A binder to this Sel1 repeat family protein faces a chemically mixed, largely helical surface. Exposed leucines and aromatic rings offer nonpolar area to bury, while amides and charged groups need polar partners or continued access to water. One small fold has to accommodate both.

Target sequence: MRVFLGLSLCLLAASSFAKEDCSYEAIGLNEKSSEIEKYFYTGTCHYRNEDYSLSVANWEKLANLDISSEEDEELKINVLNNLGYMKFFGYGTEVDKETAVRYWREAIALGHYEAEYHLCHAYADLAEPTYNPAKARKHCEKSQLIYKGKEDSDPVILKSINKYLRELSK

Starting minibinder, 82 residues: MRFRRRRRRWFKPSGEHERAKEDFKEALDELIEILEKEELSEEEEERAEELIEEILDYIYDYGLGHKLPGKIRRIIKLMEKH

In silico complex, binder last:
Amino acid sequence: MRVFLGLSLCLLAASSFAKEDCSYEAIGLNEKSSEIEKYFYTGTCHYRNEDYSLSVANWEKLANLDISSEEDEELKINVLNNLGYMKFFGYGTEVDKETAVRYWREAIALGHYEAEYHLCHAYADLAEPTYNPAKARKHCEKSQLIYKGKEDSDPVILKSINKYLRELSK
Amino acid sequence: MRFRRRRRRWFKPSGEHERAKEDFKEALDELIEILEKEELSEEEEERAEELIEEILDYIYDYGLGHKLPGKIRRIIKLMEKH
């Protein structure tokens, strides 16, 4: 216990309080890293620091790039999902829920599964200006199938999906 | 065929990140409760060690080390007393 606590104390203190350094060197990038990798990881670092405007700026540049590999496609899919979240709630950008819905639809078309849940929420929640029960039913049903099939699915999200589906079945 | 990547440096989906923030807070709160006790049972010592490992994982995987500085300072102070 005492030896473990001493090491743990040092690790916790060294790892806490300061925001992450988002320079290329600090996040494992260099001049040979692709533009997509640079925008993805720099934007992610800023997001983790809650520097949301810088995060959105980097991720929007990635969203506008053409992709040429499966690895780059995965990064772009995740960025579209994350930009949808940022625009829907106004993190680092003005709220634009219609643009958020378009980004999430693009992410789904490219294979992103979490964006199905985001559209389920956006269309099924009566408090949202994007409320559309016909579209909600489609996305919530797809989300339910996906989250039921995942071994480590978040039970809070699945509970919300099930609640929306119950409300939609009238 | 869906094997884990050896190193995961990619951004987690936004829902996963928000869930991690809440789990991080809960881990900090539980650790504070344990460490505030004058003496720890063997089970409480083991739980505290598990929580410290979880907290460090959240800090490294999600960058949460700066999020709840008051709770982290409290934990550091309590650990120094033990």
């Amino acid at each position: 216990m005492r030896v473990f606590l001493g090491l743990s104390l040092c690790l916790l203190a060294a790892s806490s309080f300061a925001k992450e350094d988002c320079s290329y060197e600090a996040i494992g990038l260099n001049e040979k890293s692709s533009e997509i990798e640079k925008y993805f990881y720099t934007g992610t670092c800023h997001y983790r620091n809650e520097d949301y405007s810088l995060s959105v700026a980097n991720w929007e540049k990635l969203a506008n790039l053409d992709i040429s590999s499966e690895e780059d496609e995965e990064l772009k899919i995740n960025v579209l999902n994350n930009l949808g979240y940022m625009k829907f709630f106004g993190y680092g950008t003005e709220v634009d829920k219609e643009t958020a819905v378009r980004y999430w639809r693009e992410a789904i078309a490219l294979g992103h599964y979490e964006a199905e849940y985001h559209l389920c929420h956006a269309y099924a929640d009566l408090a949202e200006p994007t409320y559309n029960p016909a579209k909600a039913r489609k996305h919530c049903e797809k989300s339910q199938l996906i989250y039921k099939g995942k071994e480590d699915s978040d039970p809070v999200i699945l509970k919300s999906i099930n609640k929306y589906l119950r409300e939609l079945s009238k | 065929m869906r094997f884990r990547r050896r190193r995961r440096r990619w951004f987690k989906p936004s829902g996963e990140h928000e869930r991690a923030k809440e789990d991080f807070k809960e881990a900090l709160d539980e650790l504070i409760e344990i460490l505030e006790k004058e003496e720890l049972s063997e089970e409480e010592e083991e739980r505290a060690e598990e929580l410290i490992e979880e907290i460090l994982d959240y800090i490294y995987d999600y960058g949460l080390g700066h999020k709840l500085p008051g709770k982290i300072r409290r934990i550091i102070k309590l650990m120094e007393k033990h």

All structures and effects on binding described here were computed, and none was measured. The starting sequence, which was the first working design, could not be placed on the target with confidence. Mutated positions always belong to the binder.

## Arg19Tyr + Ile52Met

This variant scored below the starting design. It replaced a cation in helix 2 with an aromatic ring, and a branched side chain in helix 3 with a flexible one. Neither design had a reliable binding mode, so contacts could not explain the difference.

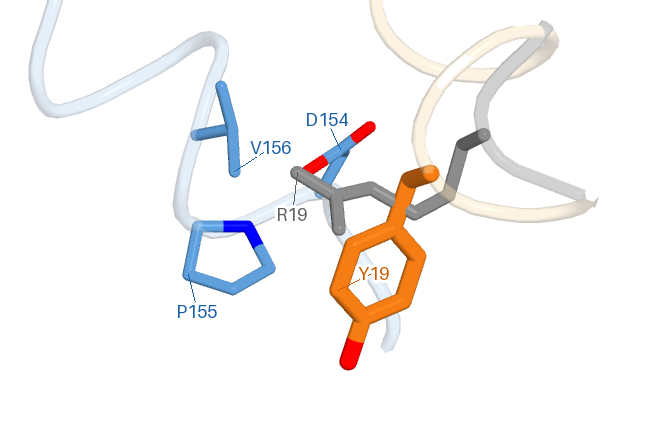
Arg19Tyr beside target Asp154, Pro155 and Val156, with the old side chain gray, the new one orange and target residues blue. Each close-up shows one of several predicted models, with close polar atoms joined by dashes; the description keeps to bonds found in a majority of the models.

## Tyr60Phe

Removing the hydroxyl from Tyr60, in helix 3, was predicted to impair binding. The placement remained uncertain, leaving no structural account of the loss.

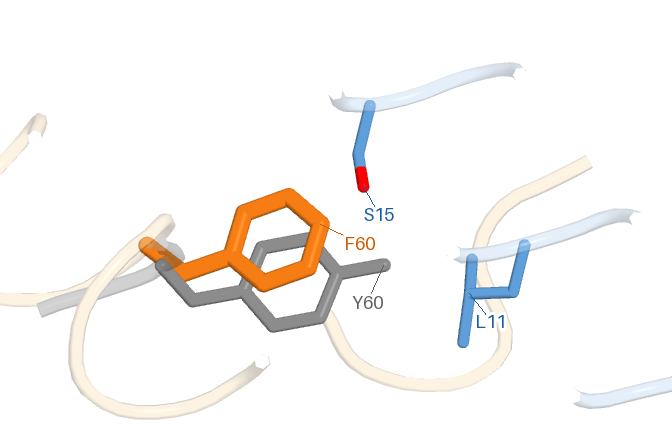
Tyr60Phe with target Leu11 and Ser15.

## Tyr62Ser + Glu80Tyr

Tyr62Ser + Glu80Tyr also scored below the starting design. Helix 3 lost a ring, and helix 4 exchanged a carboxylate for one. No dependable complex emerged, and the starting sequence was retained.

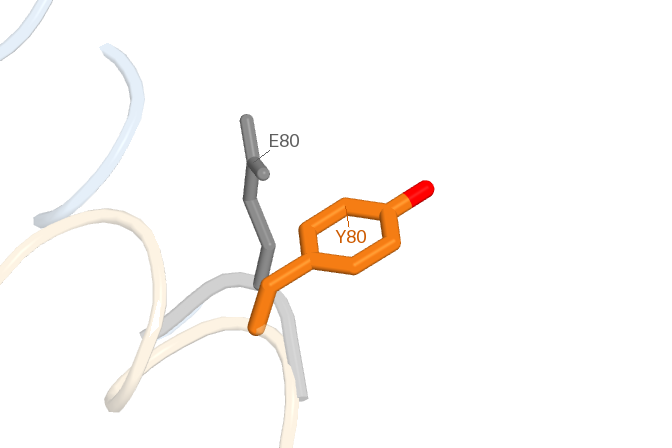
Glu80Tyr, with the old binder laid onto the new pose and no target residue near enough to draw.

## Ser14Pro

With Ser14Pro, the binder was predicted to bind much more tightly. A defined complex appeared, in which the proline, at the start of helix 2, lay against target Tyr47, Asn82 and Tyr85. Its compact nonpolar ring plausibly suited the aromatic surroundings, and its restricted backbone may have steadied the beginning of the helix. This became the working design.

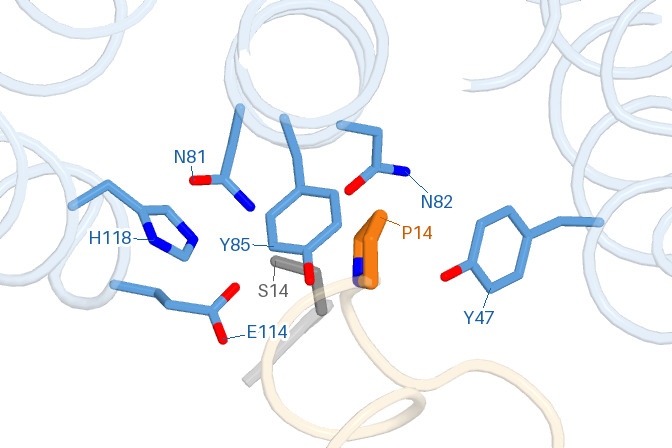
Ser14Pro among target Tyr47, Asn81, Asn82, Tyr85, Glu114 and His118.

## Arg19Ile + Pro69Ser

This pair scored far below the working design. Arg19 had formed a salt bridge with target Asp154 and rested against target Ile157, while Pro69, in helix 4, had grazed target Phe17. After mutation, the binding mode was again unresolved. Loss of the charge pair or of proline's rigidity could have been responsible, but the two were not separated.

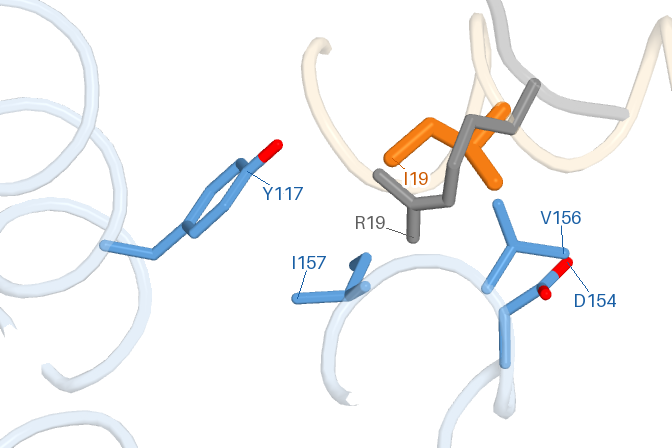
Arg19Ile with target Tyr117, Asp154, Val156 and Ile157.

## Pro13Ser + Ile59Val

Together, Pro13Ser and Ile59Val were predicted to improve binding greatly. In the loop before helix 2, Pro13 had simply leaned on target Glu114, whereas serine hydrogen-bonded to it. In helix 3, the smaller valine kept isoleucine's contact with target Ser15. Binder Pro14 also reached target Met86, although binder Trp10 lost a backbone hydrogen bond to target Arg48.

A hydroxyl seemed a better partner for a carboxylate than a proline ring, but neither mutation could be credited alone. Both were carried into the working design.

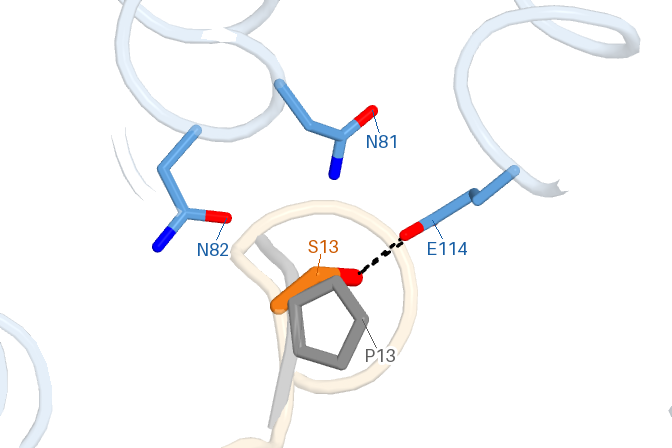
Pro13Ser with target Asn81, Asn82 and Glu114.

## Arg73Tyr

Arg73Tyr scored far below the working design. The arginine, in helix 4, had lain against target Phe17, but tyrosine found no lasting partner. The backbone hydrogen bond between binder Gly65 and that phenylalanine also disappeared, as did the contacts of binder Val59 with target Ser15 and binder His66 with target Lys19. A long, flexible cation apparently fitted beside the aromatic ring better than a second rigid ring did.

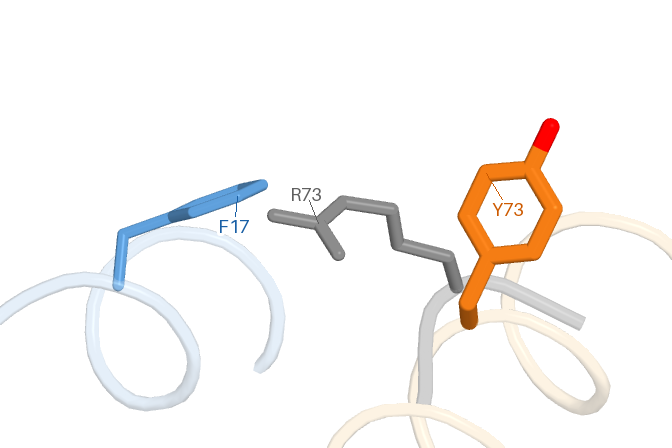
Arg73Tyr beside target Phe17.

## Met79Leu

Met79Leu left predicted binding essentially unchanged. Methionine in helix 4 had touched target Leu5, Ser8 and Leu9. Leucine kept both leucine contacts but lost the serine, and binder Glu45 picked up target Met1. This greasy patch seemed to accept either aliphatic side chain, and the working design kept methionine.

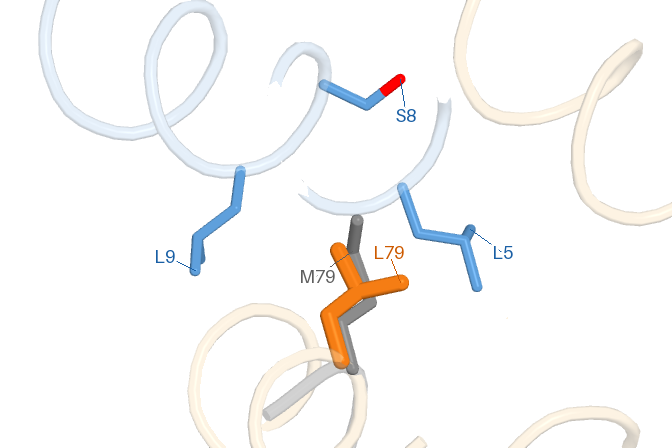
Met79Leu against target Leu5, Ser8 and Leu9.

## Arg7Lys + Glu54Asp

The variant carrying Arg7Lys + Glu54Asp was predicted to bind more weakly, although both charges were conserved. Arg7, in helix 1, had formed a salt bridge with target Glu74 that lysine did not maintain. Position 54, in helix 3, had no persistent target contact in either form. Binder Arg8 gained a salt bridge to target Glu20, but binder Phe11 and Pro14 lost target Phe40 and Trp59, respectively. Arginine's reach and broad guanidinium may have mattered, though an indirect effect of Asp54 could not be excluded.

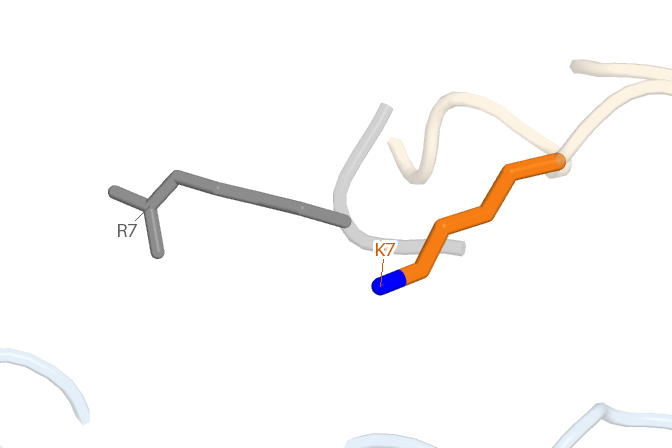
Arg7Lys, with the old binder laid onto the new pose and no target residue close enough to show.

## Ser13Asp

Ser13Asp scored below the working design. Aspartate gained hydrogen bonds to target Asn81 and His118, but put a negative charge beside target Glu114, which had accepted serine's hydrogen bond. Binder Phe11 moved from target Phe40 to Thr44, Tyr47 and Trp59, and binder Pro14 lost its contact with that tryptophan. Repulsion and the disturbed packing probably outweighed the new bonds.

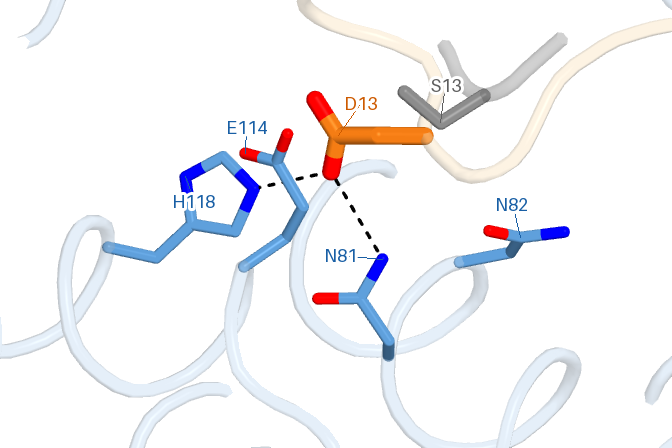
Ser13Asp with target Asn81, Asn82, Glu114 and His118.

## Pro14Arg

Pro14Arg was predicted to impair binding severely. Proline had nestled among target Tyr47, Trp59, Asn82, Tyr85 and Met86, and with arginine the complex was no longer well defined. A long, charged side chain presumably could not fit this mostly nonpolar pocket and, like the original serine, lacked proline's backbone constraint.

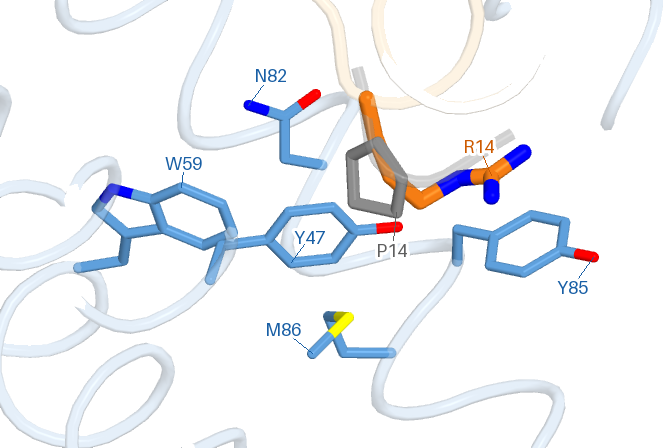
Pro14Arg amid target Tyr47, Trp59, Asn82, Tyr85 and Met86.

## Tyr62Trp

Enlarging Tyr62 to tryptophan gave a variant that scored far below the working design. The tyrosine, in helix 3, had only brushed target Arg48. Tryptophan instead settled against target Tyr47, and the binder shifted. Binder Glu18 lost its hydrogen bond to Tyr47 and its contact with target Tyr85, while binder His17 left Arg48 and hydrogen-bonded to Tyr47. The larger ring seemed to win its contact at the expense of helix 2's original seating.

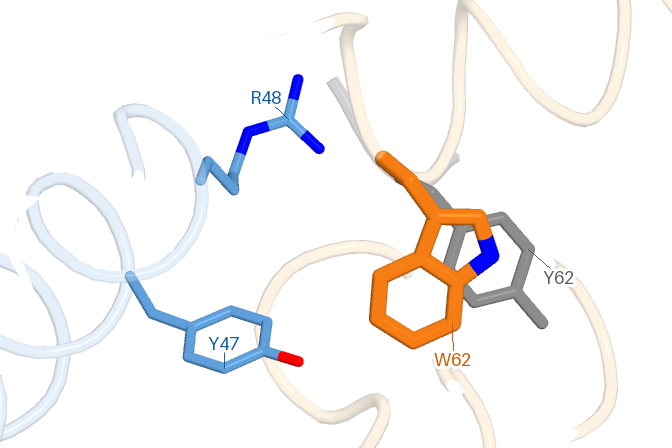
Tyr62Trp beside target Tyr47 and Arg48.

## Arg19Tyr

Made alone in the working design, Arg19Tyr was predicted to bind far more weakly. Arginine had paired with target Asp154 and touched target Val156. Tyrosine still reached the aspartate but could not form a salt bridge, and binder Pro14 and His17 lost target Met86 and Arg48, respectively. The outcome suggested that this position needed its positive charge, in keeping with both earlier variants that removed it.

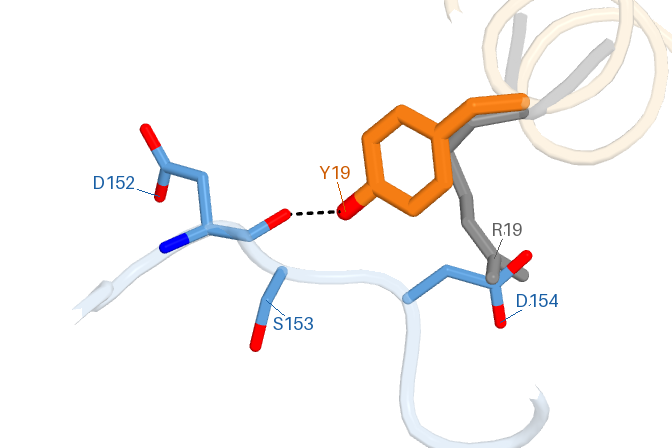
Arg19Tyr near target Asp152, Ser153 and Asp154, with the old binder laid onto the new pose.

## Pro14Trp + Glu53Val

Pro14Trp + Glu53Val scored far below the working design. Tryptophan kept target Tyr85, touched target His118 and made a backbone hydrogen bond with target Asn82, but gave up proline's contacts with target Tyr47, Trp59 and Met86. The binder moved, and its Phe11 traded target Phe40 for Arg48. Position 53, in helix 3, stayed clear of the target throughout. An indole too large for the pocket was the likelier cause, although the valine was not tested alone.

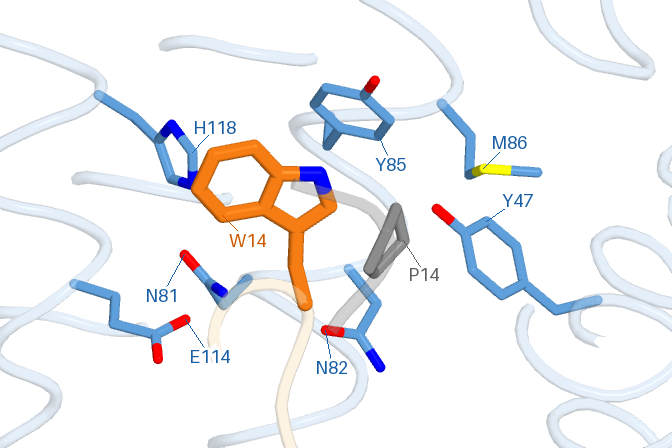
Pro14Trp with target Tyr47, Asn81, Asn82, Tyr85, Met86, Glu114 and His118.

## Pro69Val

Pro69Val was predicted to impair binding sharply. Valine touched target Phe17 just as proline had, but the surrounding contacts changed. Binder Gly65 lost its backbone hydrogen bond to Phe17, binder Val59 left target Ser15, and binder Leu56 moved from target Leu12 to Cys10. Proline may therefore have served mainly to shape the start of helix 4 and the preceding loop, a role the earlier serine would not have filled either.

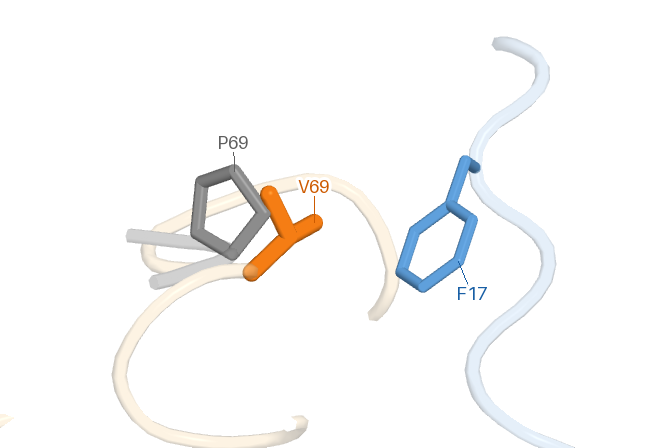
Pro69Val beside target Phe17.

## The resulting design and the target's preferences

The best design carried Pro13Ser, Ser14Pro and Ile59Val. It scored far above the starting design and had a confidently predicted interface.

Final sequence: MRFRRRRRRWFKSPGEHERAKEDFKEALDELIEILEKEELSEEEEERAEELIEEILDYVYDYGLGHKLPGKIRRIIKLMEKH

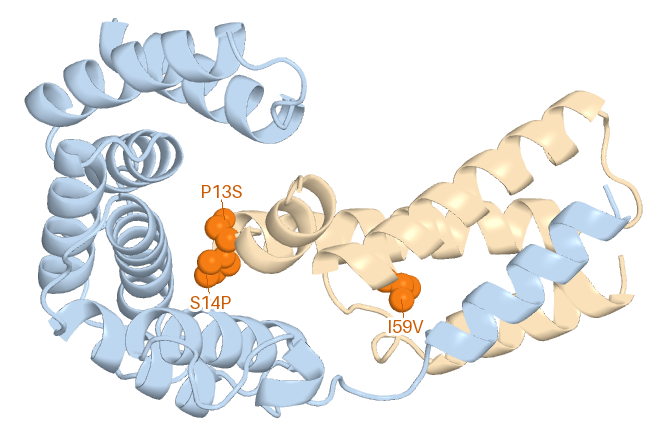
The whole final complex, with the target pale blue, the binder pale orange and side chains that differ from the start as orange spheres.

The predictions favored a compact proline at binder position 14, in the pocket formed by target Tyr47, Trp59, Asn82, Tyr85 and Met86. Beside it, they favored a small, neutral hydrogen-bond donor at position 13, facing target Glu114. Arginine was preferred at position 19 for target Asp154 and, less certainly, at position 7 for target Glu74. Binder Trp10 and Phe11 supplied aromatic packing around target Tyr41 and Phe40, respectively, but were never varied.

A second surface held the target's hydrophobic N-terminal helix against binder Ile52, Leu56, Val59, Ile72, Ile76 and Met79, with leucine about as acceptable as methionine at position 79. Around target Phe17, the predictions favored keeping binder Pro69, Arg73 and the backbone hydrogen bond from Gly65.

They disfavored large side chains at position 14, an acid at 13, an uncharged residue at 19, valine at 69, tyrosine at 73 and tryptophan at 62. New contacts were generally not predicted to help when they displaced those already in place.